The surface this antibody Fv covers on its target, a MerR family transcriptional regulator from Corynebacterium durum, is largely helical. Small polar side chains lie among nonpolar ones, with the N-terminal loop and a short, acidic stretch of strand and loop completing the site.

Target sequence: MDNQELLIGQLASATGVSVRSLRHYEKCGLITSTRMSNGYRCFSPTTINTVTRITMLLDAGFSLRAAAIILPCFELDDEGSVRVGMCPDVAREVRASLRDISRQAKKLKARREAIIKLAESGVGESLD

Starting Fv: VH: QVQLVQSGAEVKKPGSSVKVSCKASGGTISKYFVSWVRQAPGQGLEYLGEVIAIYDYTNYNKKFKGRVTITADKSTSTAYMELSSLRSEDTAVYYCARTGIPHLPYSTPFAYWGQGTMVTVSS VL: DVVMTQSPLSLPVTLGQPASISCRSSQSLVDQFGNLVLNWFQQRPGQSPRRLIYKGSSRAKGVPDRFSGSGSGTDFTLKISRVEAEDVGVYYCMQSEHFPFTFGQGTKLEIK

The predicted pose of the binder on its target:
Amino acid sequence: MDNQELLIGQLASATGVSVRSLRHYEKCGLITSTRMSNGYRCFSPTTINTVTRITMLLDAGFSLRAAAIILPCFELDDEGSVRVGMCPDVAREVRASLRDISRQAKKLKARREAIIKLAESGVGESLD
Amino acid sequence: QVQLVQSGAEVKKPGSSVKVSCKASGGTISKYFVSWVRQAPGQGLEYLGEVIAIYDYTNYNKKFKGRVTITADKSTSTAYMELSSLRSEDTAVYYCARTGIPHLPYSTPFAYWGQGTMVTVSS
Amino acid sequence: DVVMTQSPLSLPVTLGQPASISCRSSQSLVDQFGNLVLNWFQQRPGQSPRRLIYKGSSRAKGVPDRFSGSGSGTDFTLKISRVEAEDVGVYYCMQSEHFPFTFGQGTKLEIK
């Protein structure tokens, strides 16, 4: 007897993630479907939590590949604080992602400063 | 912190419907799963279903399929549960509950509870 | 539906003594990542339920450290290291791995 399962459209509705992205996650092995007796793909409702966690990792700037490594070690408490079990593989991915984000932040800071300098040097009157 | 305030007690006749409200104050419900649970007098707890308003998503316990409708109004931060075709066995206190974290129904279930709404079904 | 079975259903305890409540599920409550998806609630007389434990062993905010949860797979335990008068009430386990969520029958804790 099937548990109350979700069709892919219902999973998309519950998570705000497109059906195309959900199919991609399944293809990558991050979520798992089964077939209903009518042949439709369905998902356990707990898949909502998995998809939401993937979204959180992607929003933090991790690639989908890095998210796949981190996801099994990902925990949340009542206050939304994230804890990640830091085995060597996870630690490497977190550090690599931190380096990438830090480099991007330095680039953005330099760009901001360059624009500020351009605005200050080029015009005594016009930017206000 | 967030408080869930439910509508007042109701007395209903068999065959009618009841709609119970659950309003969040000191917080919001739009990004959170809100669930409904009932407790018959002297009995345990029974889950009815859930809603997350921002995505217009609901799921219902099959036991109540066709009789229960759960909705939410983002603009008033209020969730609703409507139970139709009432029977005496539906006499219970009805609770709403919200998750602790946005978007995650199963990680932090039922972190905040309403005060309960007594629904009495009698002829 | 997943059946949750609590024991004992009635638990008289002397103040200051430990209490232990067992909960067994008819299906595994381990998610695909090995996390436990089992929760404990306390309902004091005349009040709404209050969450004590989530994820098998994590205490909810404001819950005293005399409450602890443990377990694996299908067998779970809530322990109170030293029972206080305010602990009187009914305790429910609830699984949130399989839809619909289901509760145990409840364990009534009383001071004897």

Every statement about binding here rests on a prediction of the interface, with structures and outcomes alike computed rather than measured. Binder residues are marked HC (heavy chain) or LC (light chain), and unmarked residues are the target's. Numbering is sequential along each chain.

In the starting model, which served as the first lead, CDR-H3 lay along the helix bearing Ile48, Asn49 and Thr52, and CDR-H2 tyrosines covered the patch around Ala14. LC Arg51 and LC Lys61 formed salt bridges with Asp78 and Glu79, respectively.

Step 1 combined HC Leu104Lys, HC Ser107Tyr, LC Asn35Glu and LC Lys55Glu, and predicted affinity was far lower. HC Leu104 had rested against Asn49, Thr52 and Leu76, while HC Ser107 hydrogen-bonded to Asn49 and LC Lys55 to the Leu76 backbone. The variant could not be placed reliably. New charge and bulk beside the helix may have been responsible, but no substitution was tested alone.

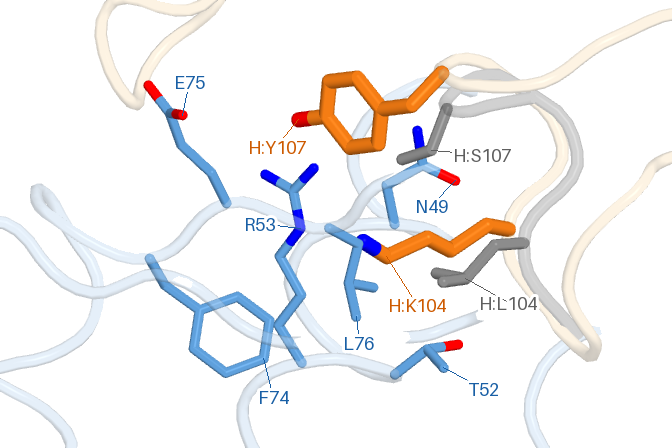
HC Leu104Lys and HC Ser107Tyr overlaid on the lead's pose, with old side chains gray, new ones orange, and target residues including Asn49, Thr52 and Leu76 blue. Only one of the repeated predictions is pictured each time, with dashes for its possible hydrogen bonds; the description keeps to bonds found in a majority of the models.

In step 2, HC Tyr106Asn alone was predicted to diminish binding sharply. The tyrosine had lain against Pro45 and Thr46, and no dependable complex emerged without it. A small polar amide probably could not replace the broad face that an aromatic ring offers a proline.

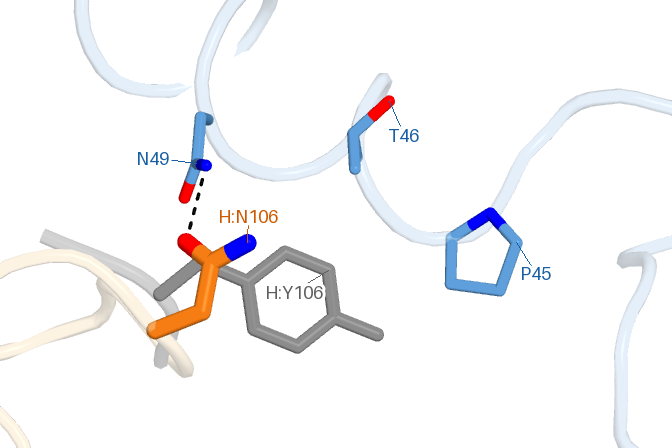
HC Tyr106Asn beside Pro45, Thr46 and Asn49.

Step 3 made HC Ser107Thr, LC Gln32Thr, LC Lys55Trp and LC Phe99Asn, a set expected to hurt badly. LC Phe99 in CDR-L3 had covered Gln4 and Pro45, so removing another ring from that proline was one plausible cause. The variant's own contacts remained uncertain.

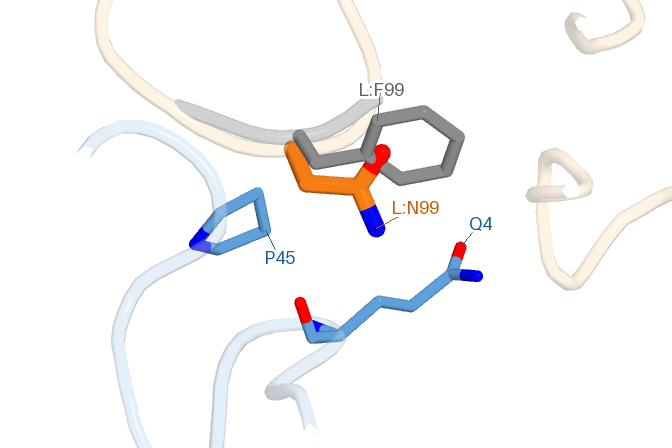
LC Phe99Asn overlaid on the lead's pose near Gln4 and Pro45.

Step 4 tried LC Phe99Trp by itself, and predicted affinity was lower. With no trustworthy pose, the reason could only be inferred: the space by Gln4 and Pro45 may have suited a phenyl ring better than the larger indole.

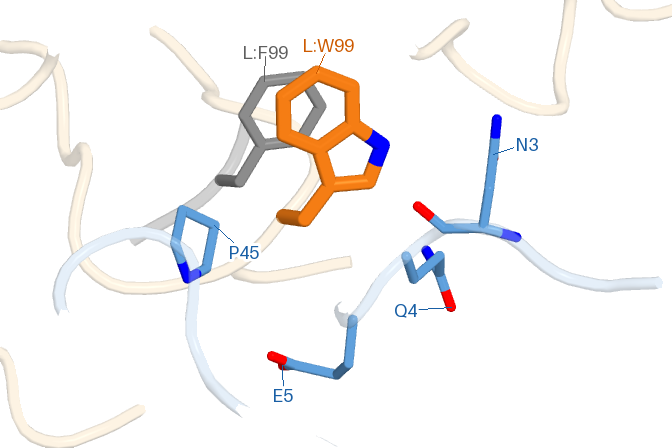
LC Phe99Trp with Asn3, Gln4, Glu5 and Pro45.

HC Tyr57Arg, HC Leu104Phe and HC Tyr106Pro, in step 5, were predicted to diminish binding greatly. HC Tyr57 had touched Ser13, Ala14 and Ile48, so every substitution disturbed an existing contact, and the new arrangement was unresolved. Proline removed the ring at HC 106 and may also have distorted CDR-H3.

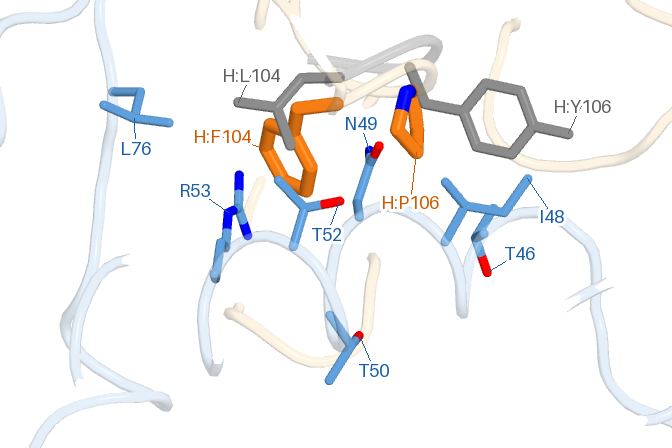
HC Leu104Phe and HC Tyr106Pro overlaid on the lead's pose near Thr46, Asn49, Thr52 and Leu76.

Step 6 brought HC Tyr55Asn, HC Ile101Ser and HC Ser107Ile, leaving predicted affinity about the same. HC Asn55 traded packing across Ala14, Thr15 and Gly16 for hydrogen bonds to the Ser13 and Ala14 backbone. HC Ile107 made the opposite trade at Asn49, and HC Ser101 only grazed Leu76 and Gly80. Gains and losses may have cancelled, and the starting design remained the current lead.

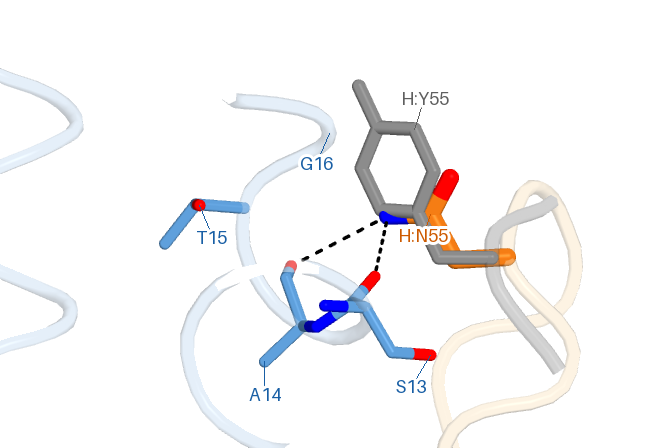
HC Tyr55Asn beside Ser13, Ala14, Thr15 and Gly16.

Step 7 joined HC Tyr106Ser with LC Asn35Trp, LC Lys55Asp and LC Pro100Leu, and was expected to hurt severely. The model gave no firm placement. Losing the HC 106 ring echoed step 2, although an aspartate near the acidic stretch could have added repulsion.

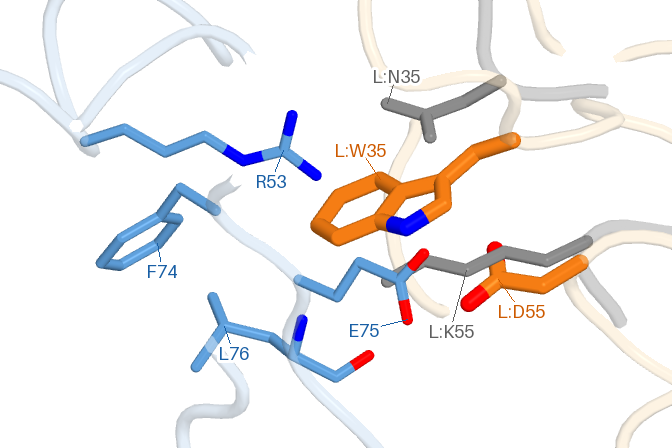
LC Asn35Trp and LC Lys55Asp overlaid on the lead's pose near Arg53, Glu75 and Leu76.

With HC Tyr55Leu, HC Pro105Glu and HC Tyr106Phe in step 8, predicted affinity was much lower. HC Pro105 had sat against Ile48, and glutamate would both loosen the loop and bring charge to a nonpolar contact. That explanation stayed tentative, since the substitutions came together and the pose was uncertain.

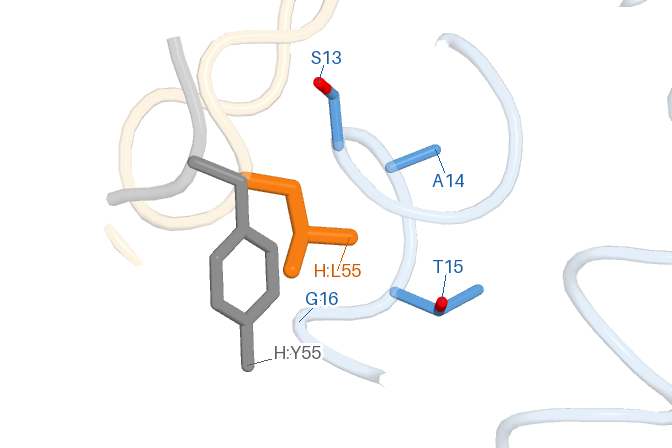
HC Tyr55Leu near Ser13, Ala14, Thr15 and Gly16.

Step 9, HC Ile101Leu, was expected to hurt. Leucine kept the contacts with Leu76 and Gly80 but lost Asp78, and HC Leu104 came away from Leu76. Since the two side chains are isomers, the position of the branch seemed to matter here.

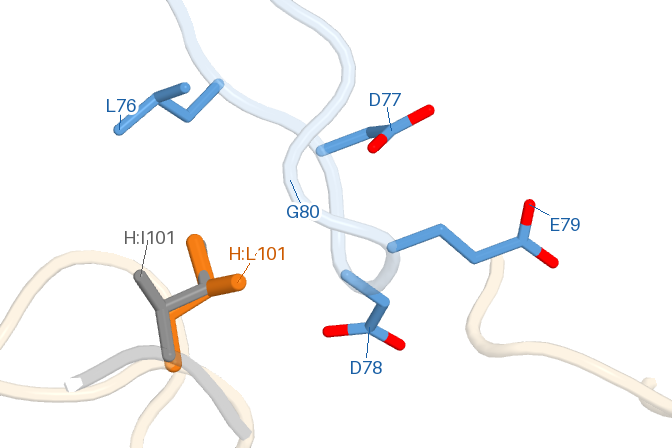
HC Ile101Leu against the stretch from Leu76 to Gly80.

Step 10, HC Gly100Ser, was predicted to boost binding. This CDR-H3 glycine had scarcely reached Asp78, whereas serine nestled against it and hydrogen-bonded to both its backbone and its side chain. HC Lys62 also gained a bond to the Asp2 backbone. A small hydroxyl group is a natural partner for a carboxylate, which probably explained the gain. This variant became the current lead.

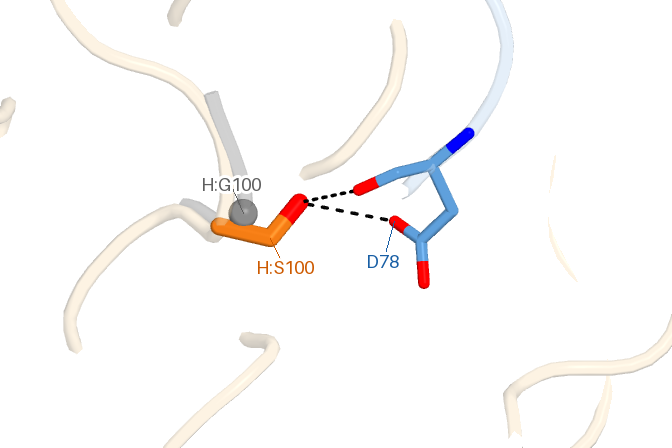
HC Gly100Ser beside Asp78.

Step 11 added HC Ser107Met, LC Tyr54Thr and LC Ser96Asn, and predicted affinity was higher. Methionine replaced a hydrogen bond to Asn49 with packing across Asn49, Arg53 and Leu76, and LC Glu97 gained a hydrogen bond to Thr46. LC Asn96 only brushed the target. The gains apparently outweighed losses at Asp78, which no longer met framework position LC 54 or bonded through its side chain to HC Ser100. All three substitutions passed into the current lead.

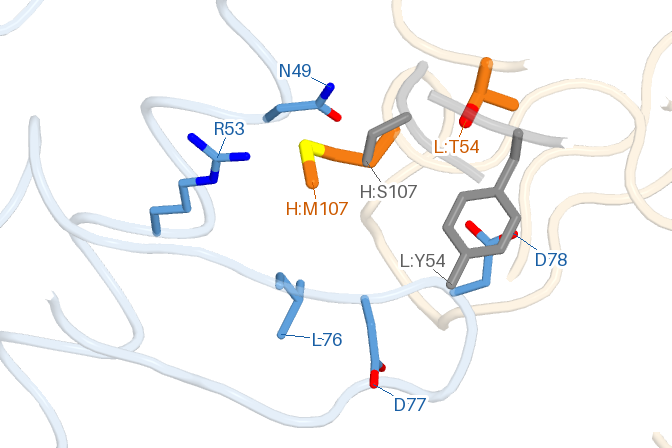
HC Ser107Met and LC Tyr54Thr with Asn49, Arg53, Leu76 and Asp78.

In step 12, HC Ser100His gave far lower predicted affinity. Histidine kept the bond to the Asp78 backbone and lay against that residue, while LC Gln27 and LC His98 lost their hold on Asn3. The local contacts did not explain so large a drop, though the bulkier ring may have shifted the Fv.

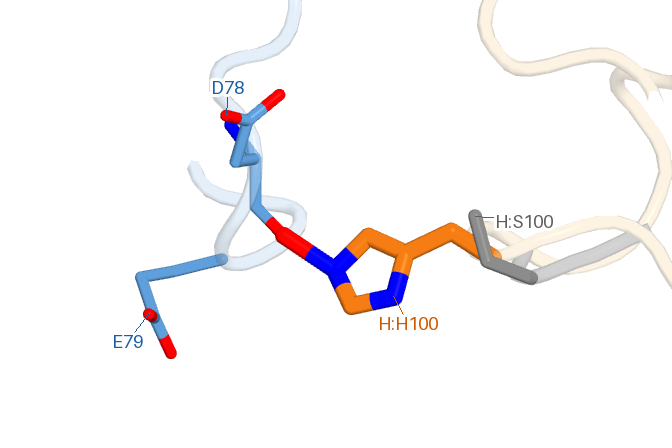
HC Ser100His near Asp78 and Glu79.

LC Glu97Met, in step 13, was expected to make little difference and was not kept. The CDR-L3 glutamate had hydrogen-bonded to Ser44 and Thr46, whereas methionine simply leaned on Thr46. This spot appeared to accept either polar or nonpolar contact.

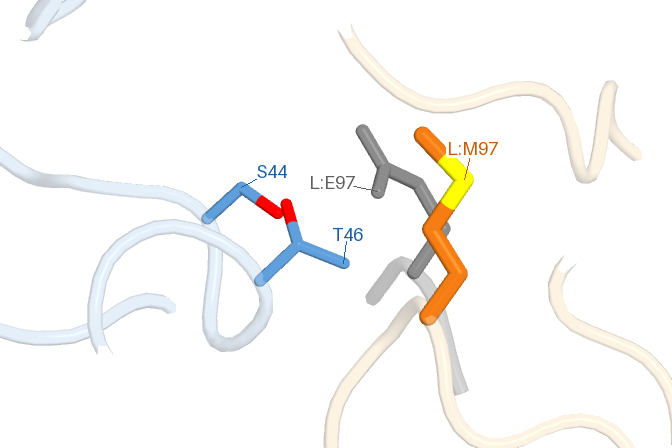
LC Glu97Met beside Ser44 and Thr46.

Step 14 paired LC Glu97Met with the reversions HC Met107Ser and LC Thr54Tyr, and predicted affinity was essentially unchanged. LC Tyr54 and HC Ser100 recovered their bonds to Asp78, while HC Ser107 exchanged methionine's packing for hydrogen bonds to Asn49 and Arg53. The trades may have balanced, and the current lead stood.

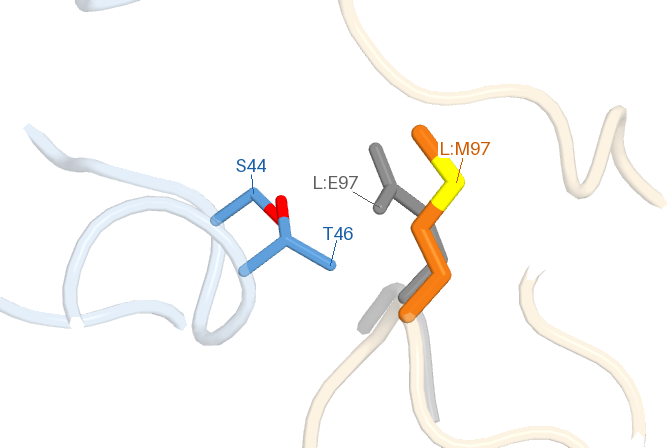
LC Glu97Met in the step 14 variant, with Ser44 and Thr46.

Step 15 introduced HC Tyr106Ala, LC Gln27Arg and LC Pro100Leu, which were predicted to diminish binding steeply. In the current lead, HC Tyr106 spanned Pro45, Thr46, Ile48 and Asn49, LC Gln27 bonded to Asn3, and LC Pro100 met Gln4. No reliable pose remained. The missing tyrosine was again a likely cause, though the LC substitutions could have contributed.

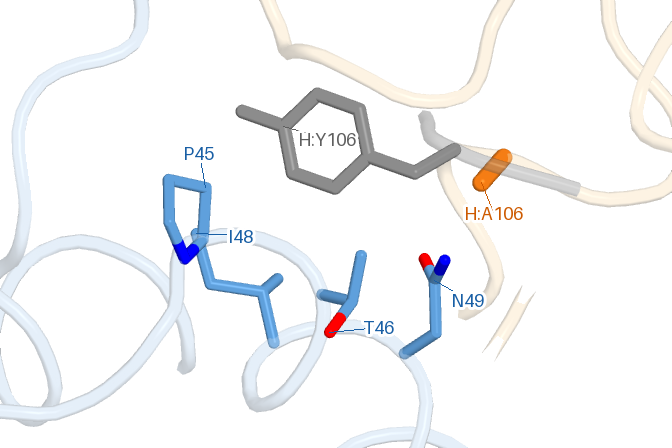
HC Tyr106Ala near Pro45, Thr46, Ile48 and Asn49.

Step 16 combined the reversions LC Thr54Tyr and LC Asn96Ser with LC Glu97Met and LC Phe101Leu, and was expected to help. LC Tyr54 lay against Asp77 and Asp78 and bonded to the Asp78 backbone, while HC Ser100 regained the carboxylate. CDR-L3 loosened, with LC Met97 only skimming Ser44 and Thr46 and LC Leu101 giving up Pro45. Restoring the Asp78 contacts while retaining HC Met107 may have supplied the benefit, but no variant isolated this. The set was carried into the current lead.

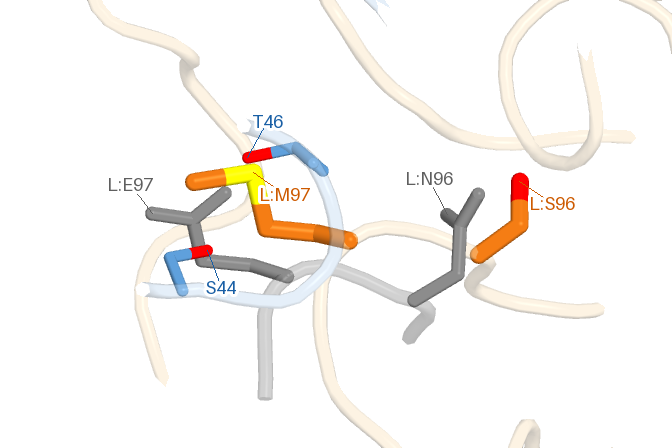
LC Glu97Met and LC Asn96Ser with Ser44 and Thr46.

In step 17, HC Tyr106Phe lowered predicted affinity. Phenylalanine still covered Pro45 and Ile48 and kept its backbone hydrogen bond to Asn49. Elsewhere, HC Phe33 left Ile48, and packing on Asp78 passed from HC Ser100 to HC Ile101. The hydroxyl seemed to matter, although no direct contact showed why.

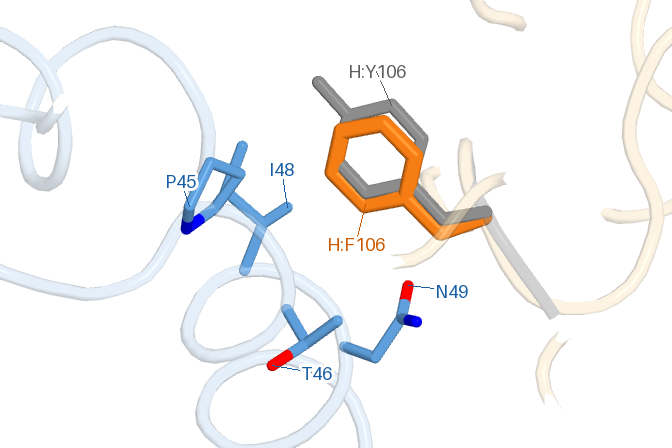
HC Tyr106Phe beside Pro45, Thr46, Ile48 and Asn49.

The best design overall was that of step 16, with far higher predicted affinity than the start and a confidently modelled interface. It differed from the start by HC Gly100Ser, HC Ser107Met, LC Glu97Met and LC Phe101Leu.

Final Fv: VH: QVQLVQSGAEVKKPGSSVKVSCKASGGTISKYFVSWVRQAPGQGLEYLGEVIAIYDYTNYNKKFKGRVTITADKSTSTAYMELSSLRSEDTAVYYCARTSIPHLPYMTPFAYWGQGTMVTVSS VL: DVVMTQSPLSLPVTLGQPASISCRSSQSLVDQFGNLVLNWFQQRPGQSPRRLIYKGSSRAKGVPDRFSGSGSGTDFTLKISRVEAEDVGVYYCMQSMHFPLTFGQGTKLEIK

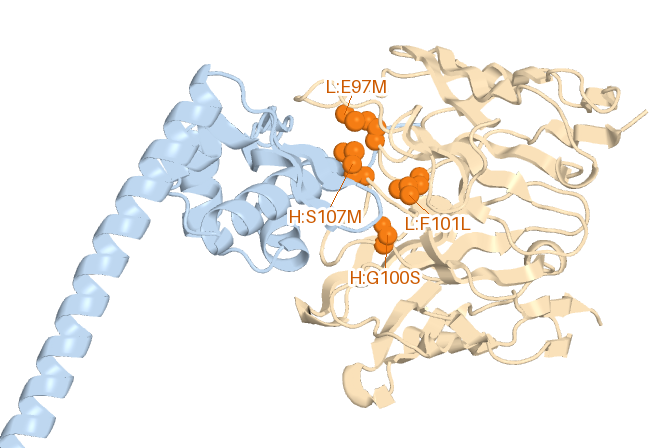
The whole final complex, with the target pale blue, the binder pale orange, and side chains that differ from the start as orange spheres.

On this target, the predictions favored aromatic cover for Pro45 and its neighbors, specifically tyrosine at HC 106 and phenylalanine at LC 99. At the acidic stretch they favored a small hydrogen-bonding serine at HC 100 and isoleucine over leucine at HC 101, accompanied in the best design by LC Tyr54 and the salt bridges of LC Arg51 and LC Lys61. HC Leu104 and HC Pro105 supplied nonpolar contact along the helix, though neither was tested alone. LC 97 accepted glutamate or methionine, and HC 107 also appeared permissive: its methionine arrived in a favorable set but was not among the final model's main contacts. The predictions argued against any tested replacement of HC Tyr106, a larger ring at LC 99 and histidine at HC 100, and, less certainly, against new charges in CDR-H3 or an acidic residue at LC 55.